The target is a thioredoxin from Methanofollis: MDEDLELIRQRKQEALAARIAALRQGVIRVNDLNFTNMIQEHPLLVVDFSAEWCGPCRHLAPVFEGLAAELAGTVSFATCDIDESRGTASSFDIEVVPTIVFFSHGRAVGRLTGAVSGDVLRAHVRKVFELSE

The starting binder is a nanobody (VHH): QVQLVETGGGLVQAGGSLRLSCAASGSTSSISNMGWFRQAPGKEREFVATINWKDGRTYYADSVKGRFTISRDNGKNMVYLQMHSLKPEDTAIYYCAAFVYLDESGNALKSYWGQGTQVTVSS

Structure prediction before any mutation:
Amino acid sequence: MDEDLELIRQRKQEALAARIAALRQGVIRVNDLNFTNMIQEHPLLVVDFSAEWCGPCRHLAPVFEGLAAELAGTVSFATCDIDESRGTASSFDIEVVPTIVFFSHGRAVGRLTGAVSGDVLRAHVRKVFELSE
Amino acid sequence: QVQLVETGGGLVQAGGSLRLSCAASGSTSSISNMGWFRQAPGKEREFVATINWKDGRTYYADSVKGRFTISRDNGKNMVYLQMHSLKPEDTAIYYCAAFVYLDESGNALKSYWGQGTQVTVSS
Repeated sequence: MDEDLELIRQRKQEALAARIAALRQGVIRVNDLNFTNMIQEHPLLVVDFSAEWCGPCRHLAPVFEGLAAELAGTVSFATCDIDESRGTASSFDIEVVPTIVFFSHGRAVGRLTGAVSGDVLRAHVRKVFELSE
Repeated sequence: QVQLVETGGGLVQAGGSLRLSCAASGSTSSISNMGWFRQAPGKEREFVATINWKDGRTYYADSVKGRFTISRDNGKNMVYLQMHSLKPEDTAIYYCAAFVYLDESGNALKSYWGQGTQVTVSS
């Protein structure tokens, strides 16, 4: 009983701390150097593979940022520039920009292509990660 | 659907100039951007420059700003890279790329690549 209560308190404290950290970070930048660490440190991670010169990618950016703020503490959001991170982009066969890849506990569990609407992205995030509405 | 052929590579002395050309053929009506990338031996391919096909907006890597100029001729489906003040570290295979709208939604771009042209800058 007392050990169960302490574990519950510890998990709640850890969840709150993670939520606060996520709110402060917003959309994270990932690259070839930090990618493996990021998919391990963030149990639910959504990565936008994009390029600076890509018009559709610029249209997706505010949608992505808005959803990152909405789901802060539950789902982490990151961007990966395919021109800076050729190794990472190649390992996921990124041939189209933007491409959004969903990671759960270090594994790719889904992907979505194109500058989709906020409603479409939100629905996919909730479905792929099995989140309540 | 898009074929790209680069020309203009060669050997040049440091401080010299070269002009690369890229001809696009095939399904070219949906090109969003064309550009140049390069790959030195033992390194990853890196971005050099792109130009927006419709409005002519240009983007450059910091390492080439002020030295390289990208331009286009939409009537001939050509893109050019004018290179000045060349340095030995500019030695690489230069690839032409085209980024083409995947469909009519305009929500995504797919890349097409040429086979590359060698640029060698000697000291």

The site comprises the target's Trp53 to Arg58 segment, the loop from Glu95 to Pro98, the stretch from Thr113 to Ala115, and Asp83 and Arg86. At the start, the nanobody surrounds target Trp53 with Phe47, Thr50, Tyr59, Phe99 and Leu109, while its CDR3 loop forms backbone hydrogen bonds with target Val97 and Ala115. Numbering is sequential along each chain, and all mutations are in the binder. The structures and the effects on binding are computed estimates, and none has been tested experimentally.

## Candidate 1: positions 33, 50 and 99

Mutating asparagine 33 to phenylalanine, threonine 50 to tyrosine and phenylalanine 99 to valine, one in each CDR, is predicted to be very harmful. Phe33 and Val99 both lie against target Trp53, but the bulky Tyr50 loses the contact threonine had with it, as does the binder's Phe47. The fit around the tryptophan probably suffers, and the starting design remains the current lead.

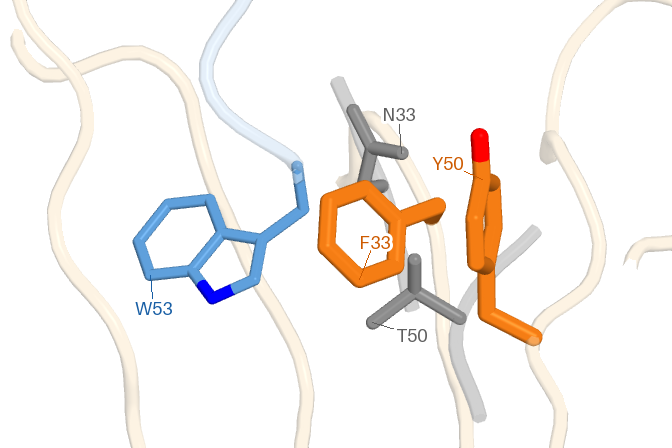
Threonine 50 to tyrosine and asparagine 33 to phenylalanine near target Trp53, with old side chains gray, new ones orange and target residues blue. Each close-up shows one of several predicted models, with close polar atoms joined by dashes; the text goes by what most predictions agree on, which may be fewer bonds.

## Candidate 2: positions 109 and 110

With leucine 109 to serine and lysine 110 to glycine, the nanobody comes out far behind in the prediction. Leu109 covers target Trp53, Cys54 and Pro56 in the current lead, and Lys110 rests on Val96. The mutant cannot be placed reliably, plausibly because its CDR3 has lost so much nonpolar surface.

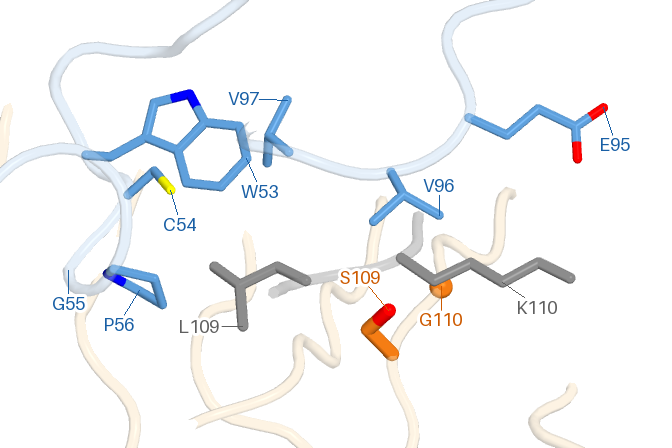
Leucine 109 to serine and lysine 110 to glycine, overlaid on the earlier pose near target Trp53, Pro56 and Val96.

## Candidate 3: positions 107 and 111

Changing asparagine 107 to serine and serine 111 to tyrosine is predicted to be helpful, and both are carried forward. Ser107 preserves the contacts with target Gly114 and Ala115. Whereas Ser111 only grazes target Glu95, Tyr111 bonds to it backbone to backbone, lays its ring against Trp53, Ile82 and Val97, and hydrogen-bonds to Asp83. Binder Arg45 also moves clear of the like-charged target Arg86. The tyrosine's reach may explain the gain, although neither mutation is tested alone.

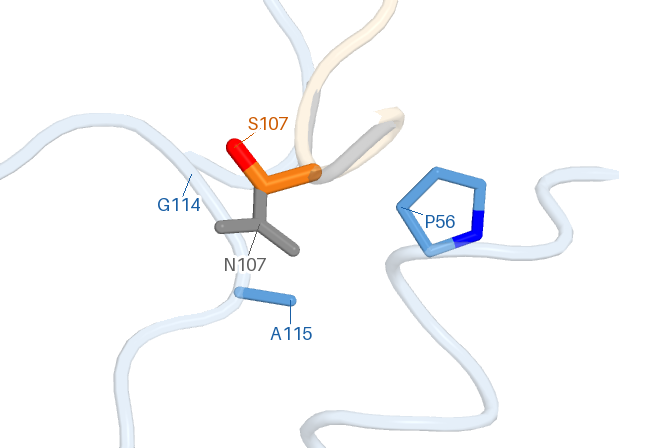
Asparagine 107 to serine beside target Pro56, Gly114 and Ala115.

## Candidate 4: positions 33 and 102

The candidate with asparagine 33 to tyrosine and leucine 102 to isoleucine is predicted to bind worse than the current lead. Ile102 firms up a marginal contact with target Val96, but Tyr33 finds no stable partner, where asparagine touches Trp53. Binder Tyr59 also leaves Trp53, so losses around the tryptophan may outweigh the gains.

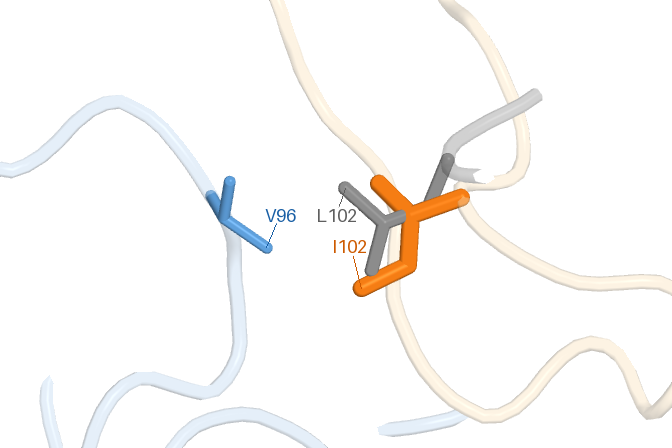
Leucine 102 to isoleucine at target Val96, with the old binder overlaid on the new pose.

## Candidate 5: positions 109 and 111

Leucine 109 to phenylalanine with tyrosine 111 to isoleucine is far inferior by the score. Phe109 keeps leucine's partners. Ile111, lacking both ring and hydroxyl, retains target Glu95 and Val97 but gives up Trp53, Ile82 and Asp83. Binder Asn33 and Thr50 also part from Trp53, suggesting a looser interface overall.

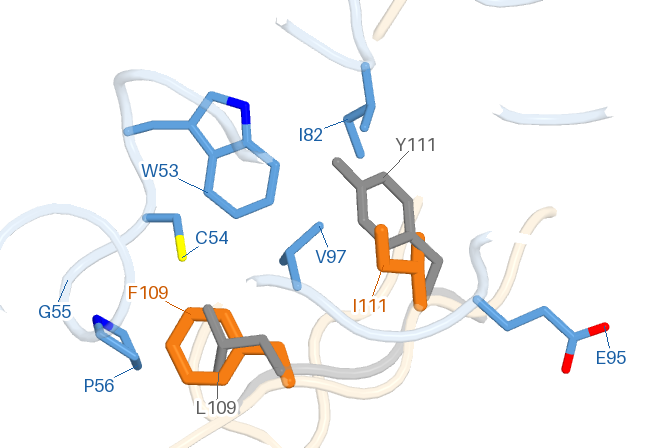
Leucine 109 to phenylalanine and tyrosine 111 to isoleucine among target Trp53, Pro56, Ile82 and Val97.

## Candidate 6: positions 32, 102 and 108

Together, serine 32 to glycine, leucine 102 to isoleucine and alanine 108 to glycine come out ahead in the prediction, and this candidate becomes the current lead. Position 32 stays off the interface, and Gly108, like alanine, only skims it. Ile102 again meets target Val96, and binder Lys110 gains a salt bridge to Glu95, although Leu109 slips off target Trp53. Flexible glycine may help CDR3 settle, but the three contributions cannot be separated.

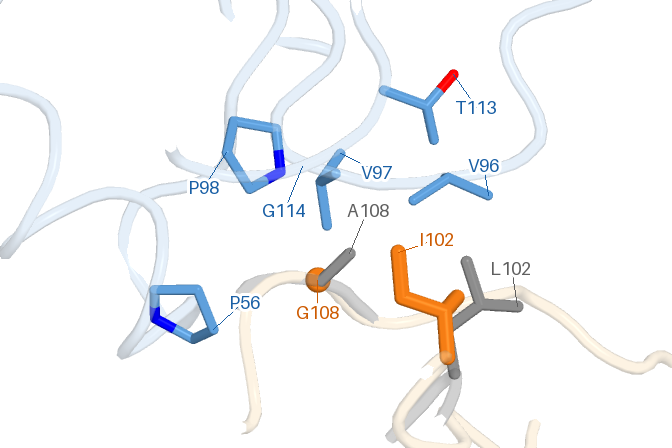
Alanine 108 to glycine and leucine 102 to isoleucine near target Pro56, Val96 and Gly114.

## Candidate 7: positions 50, 59 and 111

Threonine 50 to glycine, tyrosine 59 to leucine and tyrosine 111 to leucine make the nanobody much less likely to bind, by the model. In CDR2, Gly50 loses target Trp53, while Leu59 hardly reaches it and loses Glu52. Leu111 touches Trp53 instead of Ile82, Glu95 and Val97. The smaller CDR2 residues probably leave the tryptophan poorly enclosed.

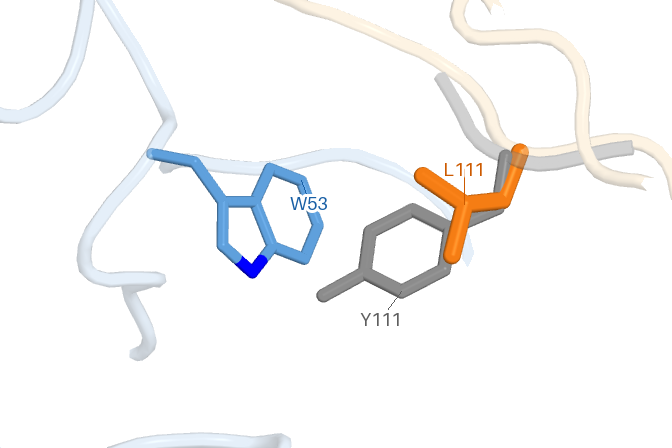
Tyrosine 111 to leucine near target Trp53, with the old binder overlaid on the new pose.

## Candidate 8: positions 50, 102, 107 and 110

Combining threonine 50 to isoleucine, isoleucine 102 to glutamine, serine 107 to arginine and lysine 110 to serine is predicted to be very harmful. The nanobody adopts another pose, with Ile50 on target Gly87 and its new arginine on target Ala108. The mutated positions abandon target Trp53, Glu95, Val96, Gly114 and Ala115, and the new contacts evidently compensate poorly.

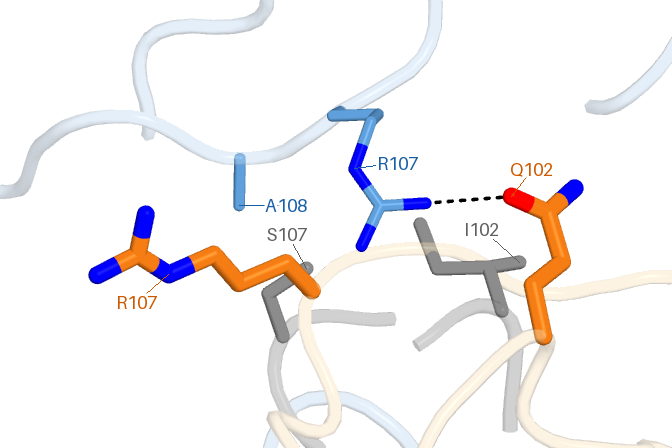
Serine 107 to arginine and isoleucine 102 to glutamine near the target's own Arg107 and Ala108, with the old binder overlaid on the new pose.

## Candidate 9: positions 104, 105, 108 and 111

A nanobody carrying glutamate 104 to glycine, serine 105 to glycine, glycine 108 to alanine and tyrosine 111 to isoleucine is predicted to bind far worse. Positions 104 and 105 have no lasting target contact either way, and 108 remains peripheral. Ile111 holds target Glu95 but loses Ile82 and Val97, and the salt bridge from binder Lys110 disappears. Consecutive glycines may also make the loop too mobile.

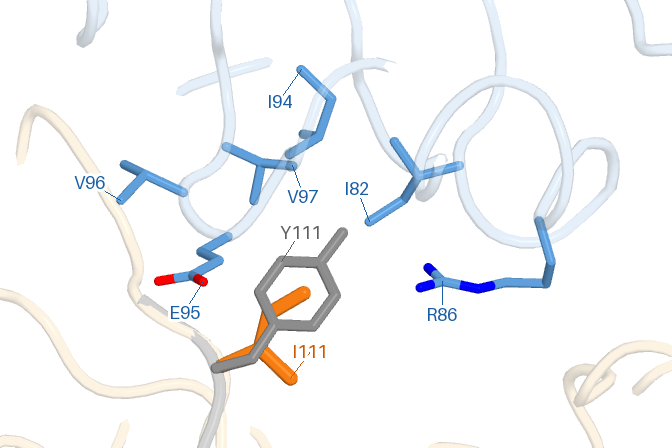
Tyrosine 111 to isoleucine beside target Ile82, Glu95 and Val97.

## Candidate 10: positions 108 and 111

By the score, glycine 108 to histidine with tyrosine 111 to phenylalanine is greatly inferior. Phe111 keeps tyrosine's partners, and His108 adds packing and hydrogen bonds at target Thr113 and Gly114. However, binder Ile102 leaves target Val96, and Lys110 loses its salt bridge. Making room for histidine may disturb the loop more than its new bonds repay.

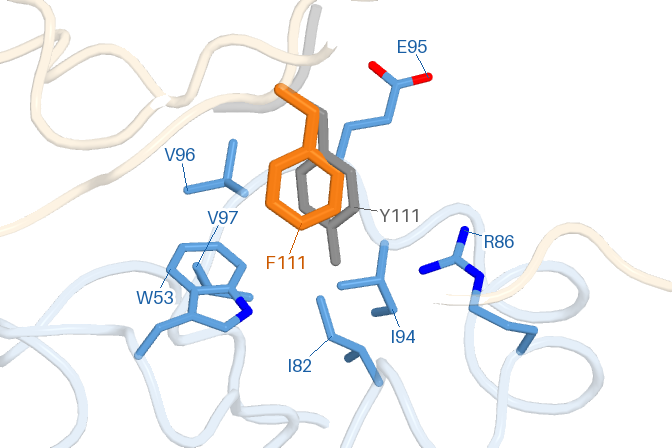
Tyrosine 111 to phenylalanine among target Trp53, Ile82, Glu95 and Val97.

## Candidate 11: positions 108, 109 and 111

Glycine 108 to tyrosine, leucine 109 to methionine and tyrosine 111 to isoleucine leave the candidate far behind in the prediction. In the current lead, this segment lies along target Pro56, Ile82 and Val97. The mutant has no dependable placement, so crowding by the large ring at 108 is only a conjecture.

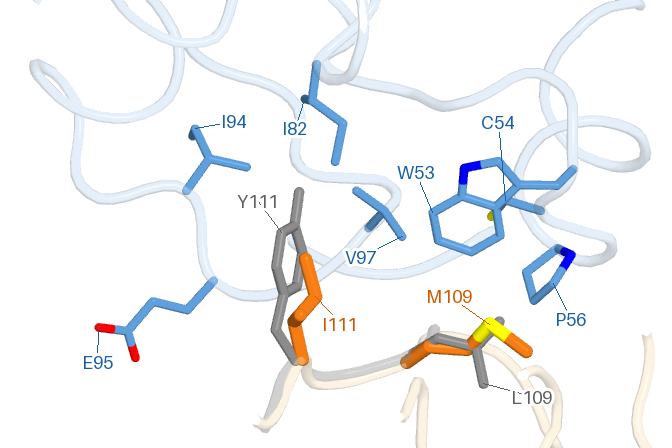
Leucine 109 to methionine and tyrosine 111 to isoleucine with target Trp53, Pro56, Ile82 and Val97.

## Candidate 12: positions 102, 107 and 109

By the model, binding is much less likely after isoleucine 102 to proline, serine 107 to isoleucine and leucine 109 to glutamate. The original residues meet target Val96, Gly114 and Pro56, respectively, while the mutant's position is uncertain. Glutamate would bring a charge onto a nonpolar patch, and proline could distort CDR3.

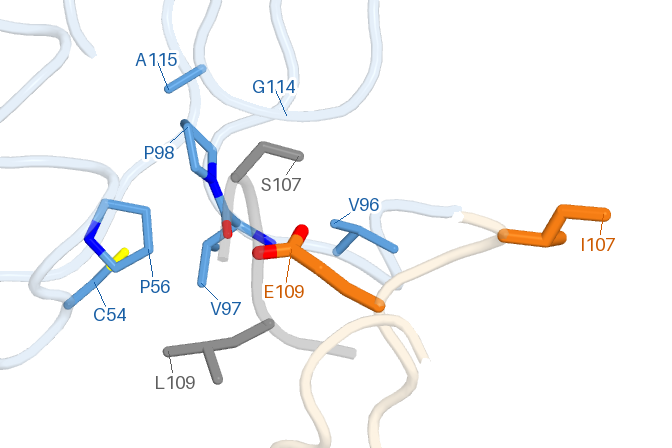
Leucine 109 to glutamate and serine 107 to isoleucine, overlaid on the earlier pose near target Pro56, Val97 and Ala115.

## Candidate 13: positions 108 and 109

Pairing glycine 108 to glutamate with leucine 109 to phenylalanine is predicted to be strongly harmful. No trustworthy arrangement replaces the old one at target Pro56 and Val97. Since Phe109 keeps its contacts in candidate 5, suspicion falls on the charged Glu108, although both candidates fare badly.

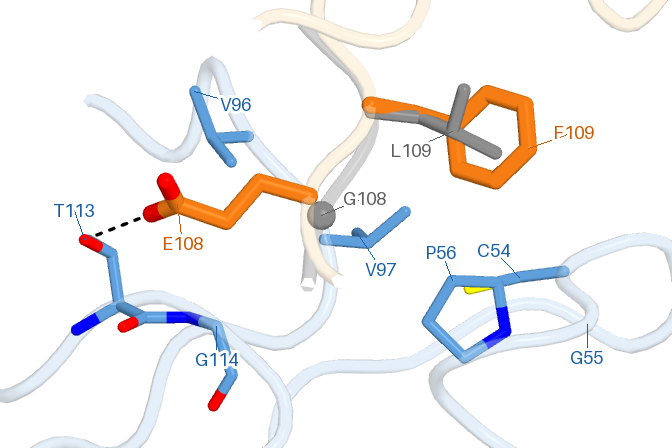
Leucine 109 to phenylalanine and glycine 108 to glutamate with target Pro56, Val96 and Gly114.

## Candidate 14: positions 99 and 107

With phenylalanine 99 to tyrosine and serine 107 to leucine, the design is predicted to bind much worse. Tyr99 still rests on target Trp53, and Leu107 keeps the backbone bond to Ala115 while touching it and Gly114. Binder Tyr59 loses target Glu52, but such modest changes do not explain so large a drop.

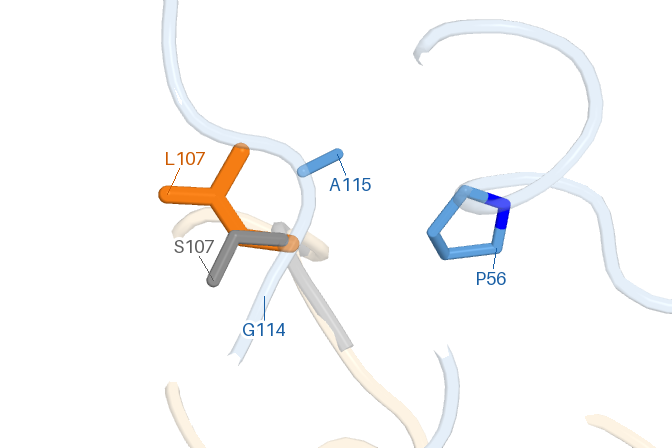
Serine 107 to leucine beside target Pro56, Gly114 and Ala115.

## Candidate 15: positions 57, 107 and 111

The combination of arginine 57 to serine, serine 107 to asparagine and tyrosine 111 to arginine is inferior by the score. Ser57 removes a positive charge close to target Arg58. However, Asn107 loses the packing against target Gly114, and Arg111 leaves Val97 and only brushes Ile82 and Glu95. These losses probably exceed any relief from repulsion.

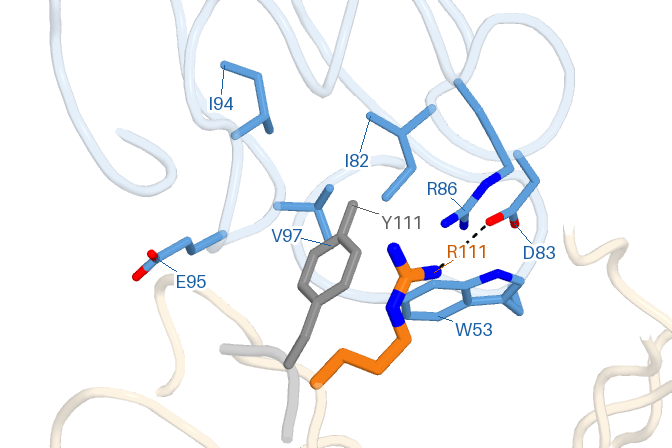
Tyrosine 111 to arginine near target Ile82, Asp83, Arg86 and Glu95.

## Candidate 16: positions 29, 33, 99 and 111

Serine 29 to phenylalanine, asparagine 33 to tyrosine, phenylalanine 99 to histidine and tyrosine 111 to proline make the nanobody more likely to bind, by the model, and all are kept. Position 29 has no stable target contact, and His99 takes over phenylalanine's place on target Trp53. Tyr33 retains the packing on Trp53 and adds hydrogen bonds to the backbone of Trp53 and Gly55. Pro111 leans on target Glu95 but cannot donate the former backbone bond, and it loses Ile82 and Val97. Framework Glu44 and Arg45 engage target Arg86. Tyr33 finds no partner in candidate 4, so its fit probably depends on its neighbors, perhaps the smaller His99.

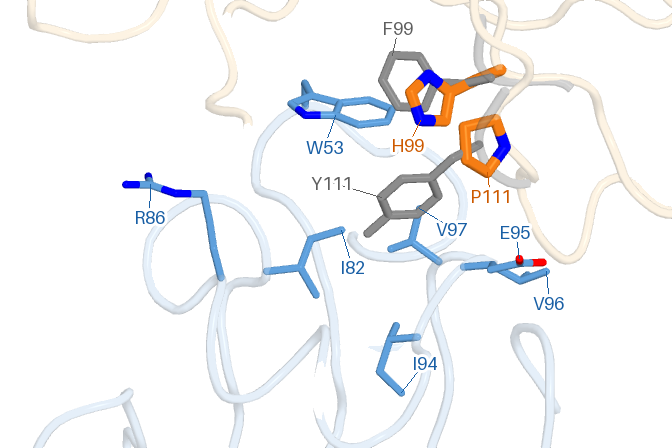
Tyrosine 111 to proline and phenylalanine 99 to histidine near target Trp53, Ile82 and Glu95.

## The resulting design

Candidate 16, which builds on candidates 3 and 6, is the best overall and is predicted to bind far better than the start, with a confidently modeled interface.

Its sequence is: QVQLVETGGGLVQAGGSLRLSCAASGSTFSIGYMGWFRQAPGKEREFVATINWKDGRTYYADSVKGRFTISRDNGKNMVYLQMHSLKPEDTAIYYCAAHVYIDESGSGLKPYWGQGTQVTVSS

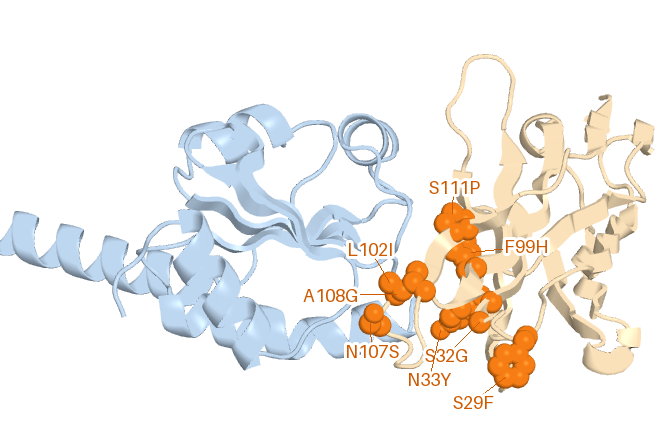
The final complex, with the target pale blue, the binder pale orange and side chains that differ from the start as orange spheres.

The predictions favor enclosing target Trp53 with rings at binder positions 47, 59 and 99 and a compact threonine at 50, joined by a hydrogen-bonding Tyr33 where its surroundings allow. In CDR3, they favor nonpolar Ile102 and the long Lys110 side chain on target Val96, Leu109 on Pro56, and small residues at 107 and 108. Backbone bonds from binder 107 and 109 to target Ala115 and Val97 persist in every lead. Position 111 accepts tyrosine or, in the final combination, proline.

Because mutations always come in groups, the warnings are inferences. The predictions disfavor bulk at 107, bulk or charge at 108, replacing Thr50 or Leu109, and isoleucine at 111, along with changes that loosen the enclosure of target Trp53.